# Reading a binder interface on a nucleotidyltransferase domain

## How the starting design sits

The target is a nucleotidyltransferase domain-containing protein from an Actinomycetota bacterium. The binder is an 84-residue helical miniprotein. Structures and binding effects alike are computed here; none has been measured in a laboratory.

Target sequence: MKVGEQVKLKKRLFEILSKTYKSNNIFIFGSHAYGKPDVDSDYDIAIIVKKSSLPQYKRSRIGYSKLRGIGLPVELLVFTEDEIKRLKNVKTSLVSTILEKGLRLDR

Starting design: SEERRRLLEEFVRLLREAEHPAEAFQLLLYIQSTGAYRILTEEDLEEIFRLAGEKTKGSPSIYRLEEEQRRRILAAKAAYEAAQ

Predicted structure:
């Protein structure tokens, strides 16, 4: 995928996900943020919402539904602000890595 | 116990129904955050981890996160049992 196409796709991802989750706190992590992605690498996305009535494992389903047809392999993790507060102080946690090395999708 | 068996069956069902690697990984986060590992046996958790690994192996970054998370769950369970 060419660089210009990646920029457009990231912009479209942000537009869809920020509307779906009512949040601008959206990060890319994994190989596309701090690794060496290949052509088949997923875009690993973390979304931070203020609160959720859903258990963690159910939160991403609406996001996948809204991204149908985007033509990009995407994995979505959805955390609440309380979960981020608790987990950011755990050394080596995924959350601390995302906050340190992740790329904000709106930038 | 009946509670243990129902809980195992529920997690197995959720893992089999998961459509994305990230869902399987976040289920492991849920097991830790709720303390479900206190009710489940080590054998139950190994079955859950086997199924989660099958779901996550197609996404290298999520698979690595799942591997790290299963170690955290086992460590938390061991600490819980040592305190009993």
């Amino acid at each position: 995928m060419k660089v210009g196409e990646q920029v457009k796709l990231k912009k479209r991802l942000f537009e869809i996900l920020s509307k779906t989750y009512k949040s601008n706190n959206i990060f890319i992590f994994g190989s596309h943020a701090y690794g060496k992605p290949d052509v088949d690498s997923d875009y690993d996305i973390a979304i931070i919402v203020k609160k959720s009535s859903l258990p963690q494992y159910k939160r991403s389903r609406i996001g996948y539904s809204k991204l149908r047809g985007i033509g990009l392999p995407v994995e979505l993790l959805v955390f609440t602000e309380d979960e981020i507060k608790r987990l950011k102080n755990v050394k080596t946690s995924l959350v601390s890595t995302i906050l340190e090395k992740g790329l904000r999708l709106d930038r | 116990s009946e509670e243990r068996r129902r809980l195992l069956e529920e997690f197995v069902r959720l893992l089999r129904e998961a459509e994305h690697p990230a869902e399987a990984f976040q289920l492991l986060l849920y097991i830790q955050s709720t303390g479900a590992y206190r009710i489940l046996t080590e054998e139950d958790l190994e079955e859950i981890f086997r199924l989660a690994g099958e779901k996550t192996k197609g996404s290298p970054s999520i698979y690595r996160l799942e591997e790290e998370q299963r170690r955290r769950i086992l460590a938390a369970k061991a600490a819980y049992e040592a305190a009993q």

Helix 2 of the binder lies at the center of the modelled interface. Its Phe25 and Leu29 pack on the target's Leu77, Leu94 and Phe79, while Gln26, Leu27 and Tyr30 gather around the target's Tyr57. Glu23 forms a salt bridge with the target's Arg61, and the backbone of Ala22 hydrogen-bonds to the target's Glu75. Leu14 in helix 1 also meets Tyr57. From helix 4, Ile62 and Leu65 add greasy contacts, and Ser59 and Ser61, at its start, reach the target's Asp42 and Asp44.

Each mutation below is made on the parent sequence, meaning the best design so far, and is judged against it.

## Helix 4 and the far end of helix 2

Binder residue Arg72 sits in helix 4, where its side chain hydrogen-bonds to the backbone of the target's Thr92. What happens with R72N, which puts a shorter, uncharged side chain there?

The mutation is expected to help binding by a large margin, so R72N joins the parent sequence. Asn72 has no steady contact with the target. Elsewhere, the binder's Ser33 gains a hydrogen bond to the target's Gln56, while Tyr30 loses its backbone hydrogen bond to that residue. Perhaps a long charged side chain was costly here, but the contacts alone don't explain so large a gain.

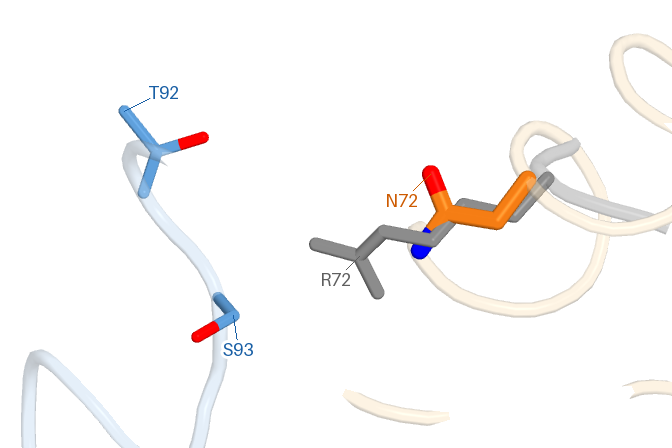
R72N in close-up, with the old side chain in gray, the new one in orange and the target's Thr92 and Ser93 in blue. In every panel, a dashed line is a polar contact in that particular model; some don't hold up in repeat predictions, and the text doesn't count them.

Ser33, in helix 2, now hydrogen-bonds to the target's Gln56. Does S33L, a trade of a small polar residue for a greasy one, change the prediction?

Hardly: the two designs are about level by the score, and the parent sequence stays as it was. Leu33 packs on the target's Gln56, Phe79, Glu83 and Leu87, but the pose shifts, and contacts from His20, Pro21 and Ala22 are lost. The new greasy contact is probably offset by those losses.

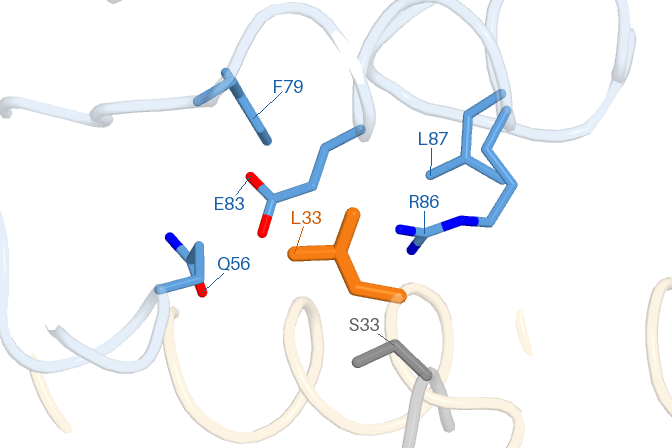
S33L in close-up, with the target's Gln56, Phe79, Glu83, Arg86 and Leu87.

## From the loop before helix 2 to helix 4

His20 lies in the loop leading into helix 2 and packs on the target's Tyr64. How does the design fare with H20S?

It is inferior by the score, and His20 stays. Ser20 still touches Tyr64, and the binder's Glu19 even gains a salt bridge with the target's Arg61, yet Ser33 loses its bond to Gln56 and Leu65 its packing on Phe29. A likely reason is that serine offers an aromatic neighbor much less surface than histidine does.

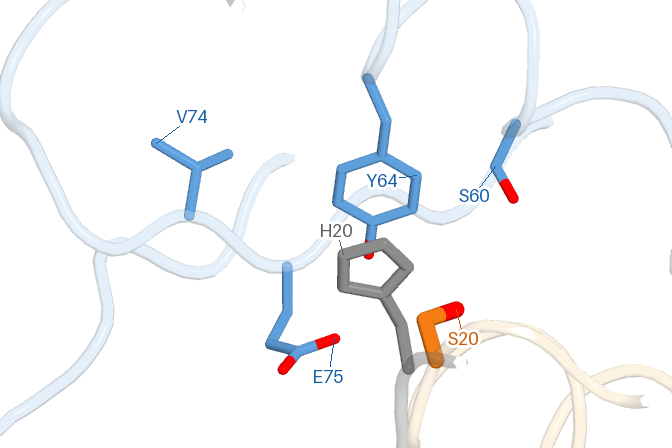
H20S in close-up, with the target's Ser60, Tyr64, Val74 and Glu75.

Leu27, in helix 2, packs on the target's Tyr57. Would an aromatic partner serve as well, as in L27Y?

The model expects this mutation to hurt badly, so the parent sequence keeps Leu27. Tyr27 still packs on Tyr57, but the neighboring Gln26 no longer packs on the target's Gln56. Tyrosine is bulkier and more polar than leucine, which may suit this spot poorly.

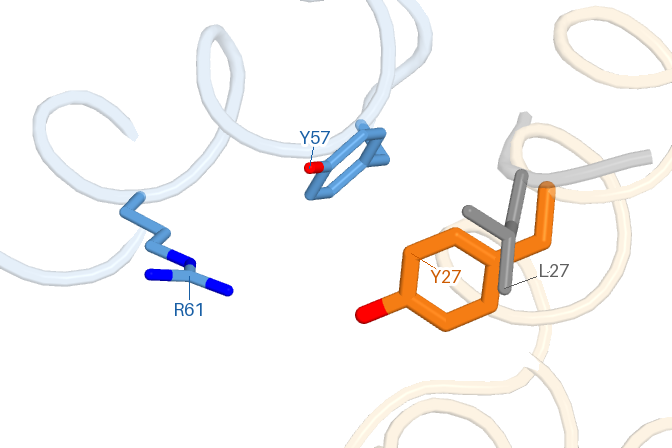
L27Y in close-up, with the target's Tyr57 and Arg61.

Ile62, in helix 4, packs on the target's Glu75. I62L keeps the size and the greasy character and changes only the branching. Does that matter?

By the score it does: the mutant is worse than the parent sequence, which is kept. Leu62 makes the same contact with Glu75, while the binder's Leu65 loses its packing on the target's Phe29. The side chain's shape may be what counts, though the contacts give only a thin explanation.

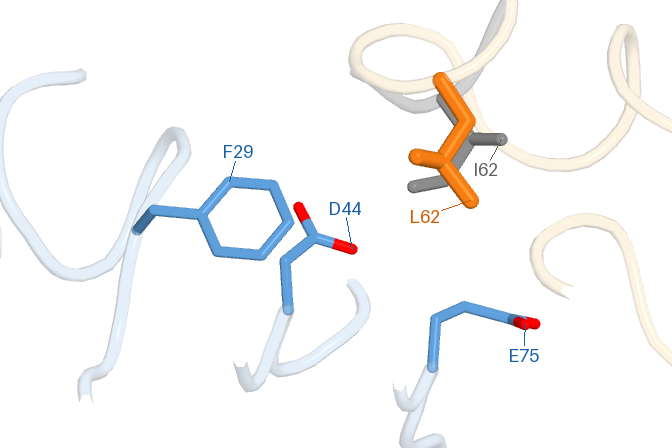
I62L in close-up, with the target's Phe29, Asp44 and Glu75.

## The middle of helix 2

Tyr30 packs on the target's Pro55 and Tyr57. What does Y30W do, with its larger aromatic ring system?

Binding is predicted to suffer greatly, and Tyr30 remains. Trp30 packs on the same two target residues, so the listed contacts don't account for the drop. Tryptophan's extra bulk is one possible cause.

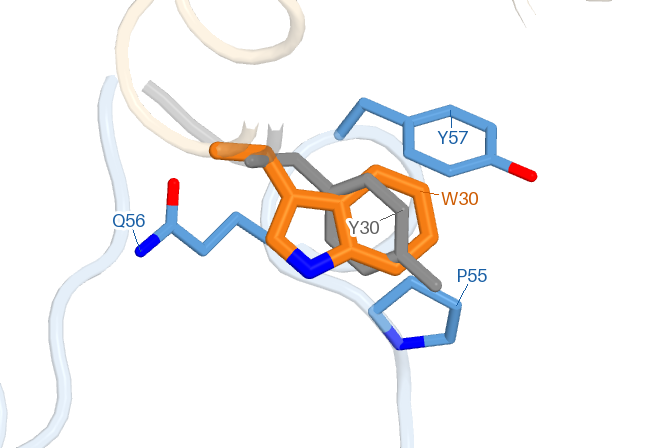
Y30W in close-up, with the target's Pro55, Gln56 and Tyr57.

At the same position, packed against the same pair, how does a long, positively charged side chain do in Y30R?

This design, too, falls far below the parent sequence, which is unchanged. The model cannot place Arg30 reliably against the target. Arginine lacks tyrosine's aromatic ring, a plausible loss beside Pro55 and Tyr57.

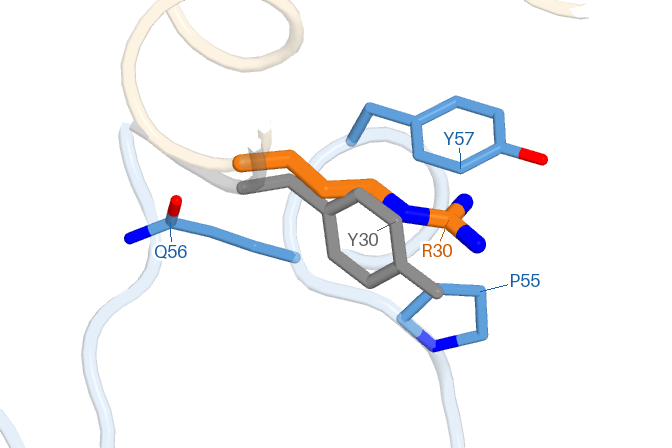
Y30R in close-up, with the target's Pro55, Gln56 and Tyr57.

Gln26 is one turn earlier in helix 2. It packs on the target's Gln56, Tyr57 and Leu77, and its side chain hydrogen-bonds to the backbone of Val78. Q26E is nearly the same size but carries a negative charge. Is it tolerated?

Not fully; it is inferior by the score, and Gln26 stays. Glu26 keeps all those contacts and adds a hydrogen bond to the target's Ser60, while Ser33 and Leu65 lose contacts elsewhere. Since the size hardly changes, the added charge is the likeliest culprit.

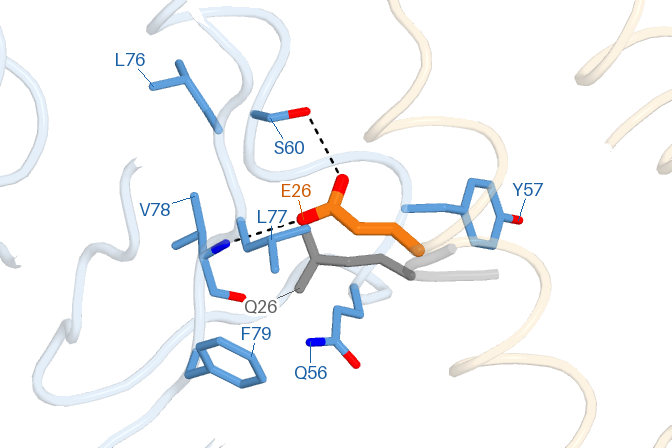
Q26E in close-up, with the target's Gln56, Tyr57, Ser60, Leu76, Leu77, Val78 and Phe79.

Back at Tyr30, with its packing on Pro55 and Tyr57, what is expected of the small side chain in Y30T?

A large loss, so the mutation is not carried forward. Thr30 makes only marginal contact with the target's Gln56, and the packing on Pro55 and Tyr57 is gone. Threonine is probably too small to replace the aromatic ring.

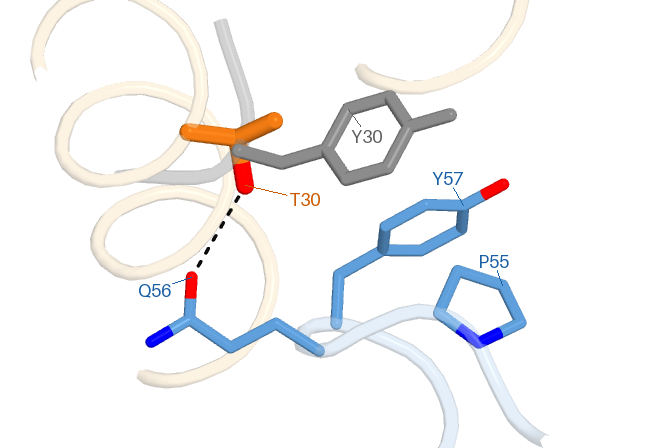
Y30T in close-up, with the target's Pro55, Gln56 and Tyr57.

## Helix 1 and the outer part of helix 2

Glu10, in helix 1, has no steady contact with the target. What does E10F bring, replacing a charge with an aromatic ring?

It is superior by the score, and E10F joins R72N in the parent sequence. Phe10 only grazes the target's Tyr57. Other contacts change as well: the binder's Leu29 now packs on Leu94 and Glu68 reaches Thr92, while Gln26 stops packing on Tyr57. A greasy ring may simply suit the neighborhood of Tyr57 better than a charge, but the direct contact is slight.

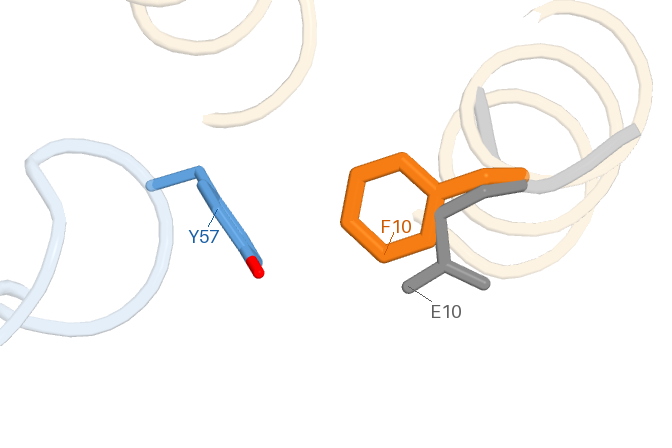
E10F in close-up, with the target's Tyr57.

Leu29, in helix 2, packs on the target's Phe79 and Leu94. Can L29Y, larger and partly polar, fill the same place?

The prediction is strongly against it, and Leu29 is retained. Tyr29 packs on Gln56, Phe79, Glu83 and Leu87 but leaves Leu94, and Phe25 also loses its contact there. Tyrosine's extra size probably does not fit this greasy site.

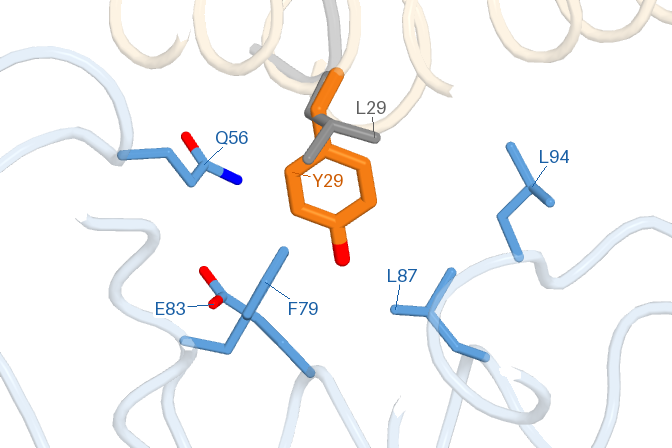
L29Y in close-up, with the target's Gln56, Phe79, Glu83, Leu87 and Leu94.

Ser33 still hydrogen-bonds to the target's Gln56. How does S33H, polar but larger, compare?

S33H is expected to hurt, so serine stays. His33 has just a light touch on Gln56, without the hydrogen bond, and both Phe25 and Leu29 lose their packing on Leu94. Histidine's bulk may be awkward here, and it wins none of the greasy contacts that leucine found.

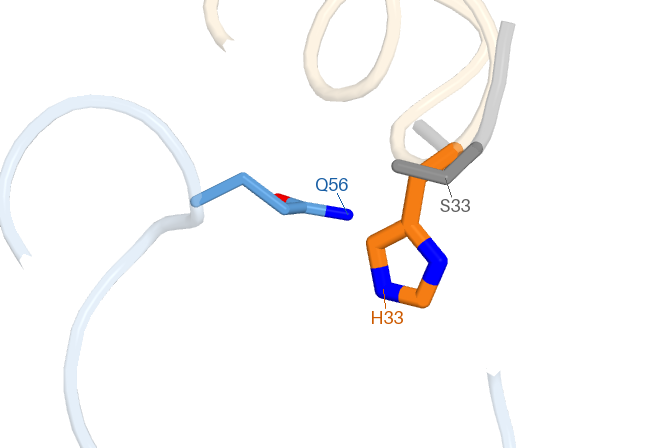
S33H in close-up, with the target's Gln56.

Gln26 now packs on the target's Gln56 and Leu77 and keeps its side-chain hydrogen bond to the backbone of Val78. What if the side chain cannot hydrogen-bond at all, as in Q26V?

The design drops far below the parent sequence, which stands. Val26 packs on Gln56 and Tyr57, but the bond to Val78 and the contact with Leu77 are lost. The missing polar group is a likely reason.

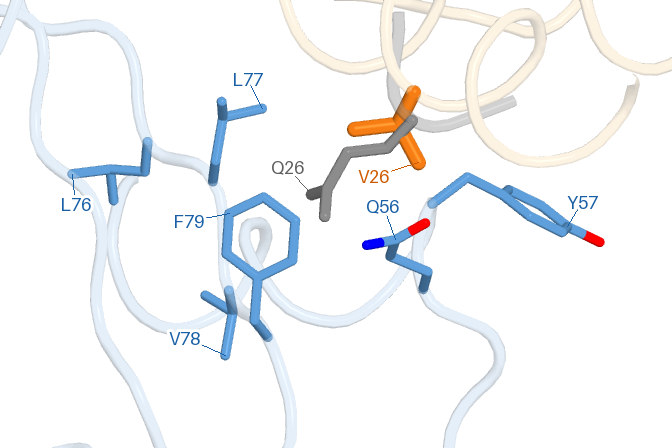
Q26V in close-up, with the target's Gln56, Tyr57, Leu76, Leu77, Val78 and Phe79.

## Around Tyr57, Arg61 and Tyr64

Ala18, in the loop between helices 1 and 2, has no steady contact with the target. What does A18F do there?

It is expected to help, and the parent sequence now carries R72N + E10F + A18F. Phe18 packs on the target's Tyr57, and Gln26 packs there again too. The gain plausibly comes from the added aromatic surface.

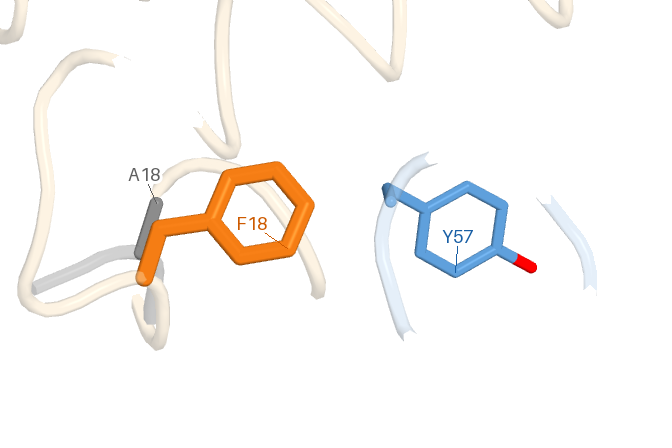
A18F in close-up, with the target's Tyr57.

Glu23, in helix 2, holds a salt bridge with the target's Arg61. Does E23V, greasy and uncharged, make up for that elsewhere?

No: the mutation is inferior by a wide margin, and Glu23 is kept. Val23 packs on Tyr57, but the salt bridge is gone and Gln26 loses its packing on Tyr57. Losing the negative charge opposite Arg61 is the natural suspect.

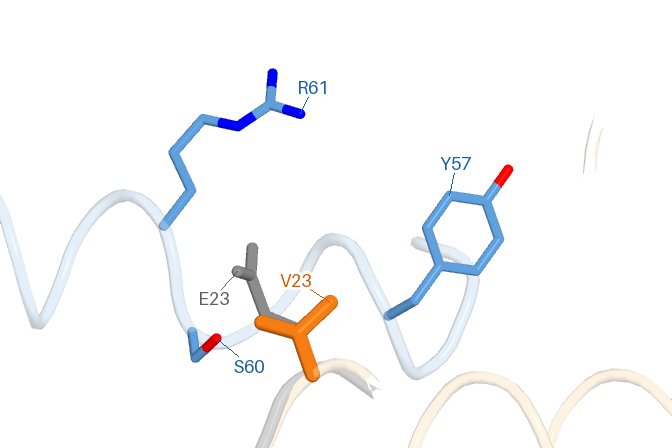
E23V in close-up, with the target's Tyr57, Ser60 and Arg61.

His20 packs on the target's Tyr64, as before, but the parent sequence has changed since H20S was first made. Does the same mutation fare differently now?

It is again predicted to bind less well, and histidine stays. Ser20 both packs on and hydrogen-bonds to Tyr64, while Ala22 loses its packing on Glu75. The new bond does not appear to make up for histidine's larger ring.

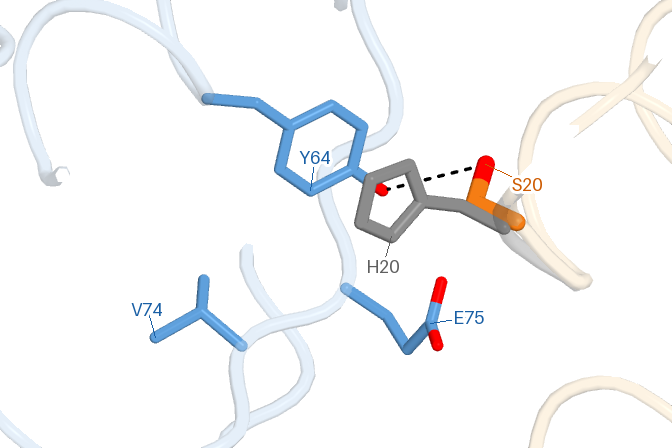
H20S in the later parent sequence, in close-up with the target's Tyr64, Val74 and Glu75.

Gln26 packs on Gln56, Tyr57 and Leu77 and hydrogen-bonds to the backbone of Val78. Q26Y adds a ring while keeping a polar end. Is that an acceptable exchange?

By the score it is much worse, so Gln26 remains. Tyr26 keeps every one of those contacts and also packs on Val78, so the contacts don't explain the result. The larger side chain may be hard to accommodate.

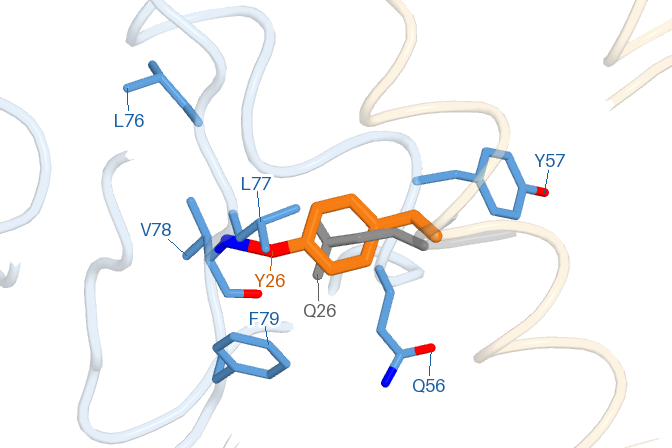
Q26Y in close-up, with the target's Gln56, Tyr57, Leu76, Leu77, Val78 and Phe79.

## The final design

The best design overall carries R72N + E10F + A18F, is far superior to the starting design by the score, and has a confidently predicted interface.

Final design: SEERRRLLEFFVRLLREFEHPAEAFQLLLYIQSTGAYRILTEEDLEEIFRLAGEKTKGSPSIYRLEEEQRRNILAAKAAYEAAQ

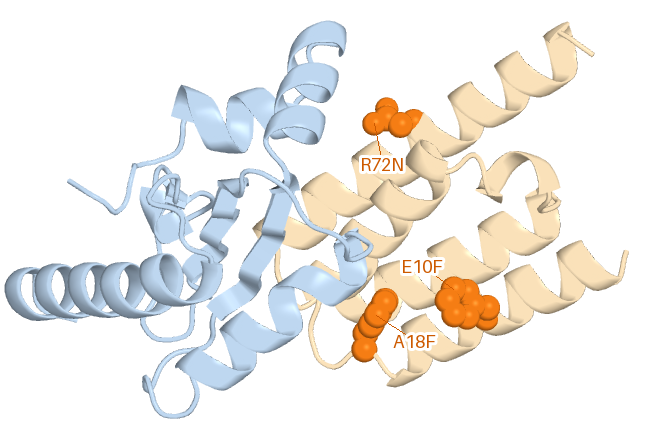
The whole final complex, with the target in pale blue, the binder in pale orange, and the side chains that differ from the start as orange spheres.

## What this target wants from a binder

The predictions favor a helix laid across the target's Tyr57, Leu77 and Phe79, with a demanding set of side chains. Position 26 wants glutamine: a charge, a greasy side chain and a larger ring all score worse. Position 30 wants tyrosine, since tryptophan, arginine and threonine all do much worse. Positions 27 and 29 favor leucine over tyrosine, and position 23 favors a negative charge facing Arg61.

Around that core, histidine at 20 is preferred to serine in both parent sequences, and isoleucine at 62 to leucine. Position 33 is more forgiving: leucine matches serine, though histidine does not. Near Tyr57, phenylalanine at 10 and 18 is expected to help, more clearly through contact at 18. At 72, asparagine is favored over arginine, for reasons the contacts leave open.

Phe25, Leu65, Ser59 and Ser61 also touch the target in the final model, but no mutation tests them. The main things to avoid are extra bulk in the middle of helix 2 and the loss of its polar and charged partners. Keeping a contact is no guarantee either: Y30W and Q26Y both do so and are still predicted to bind far less well.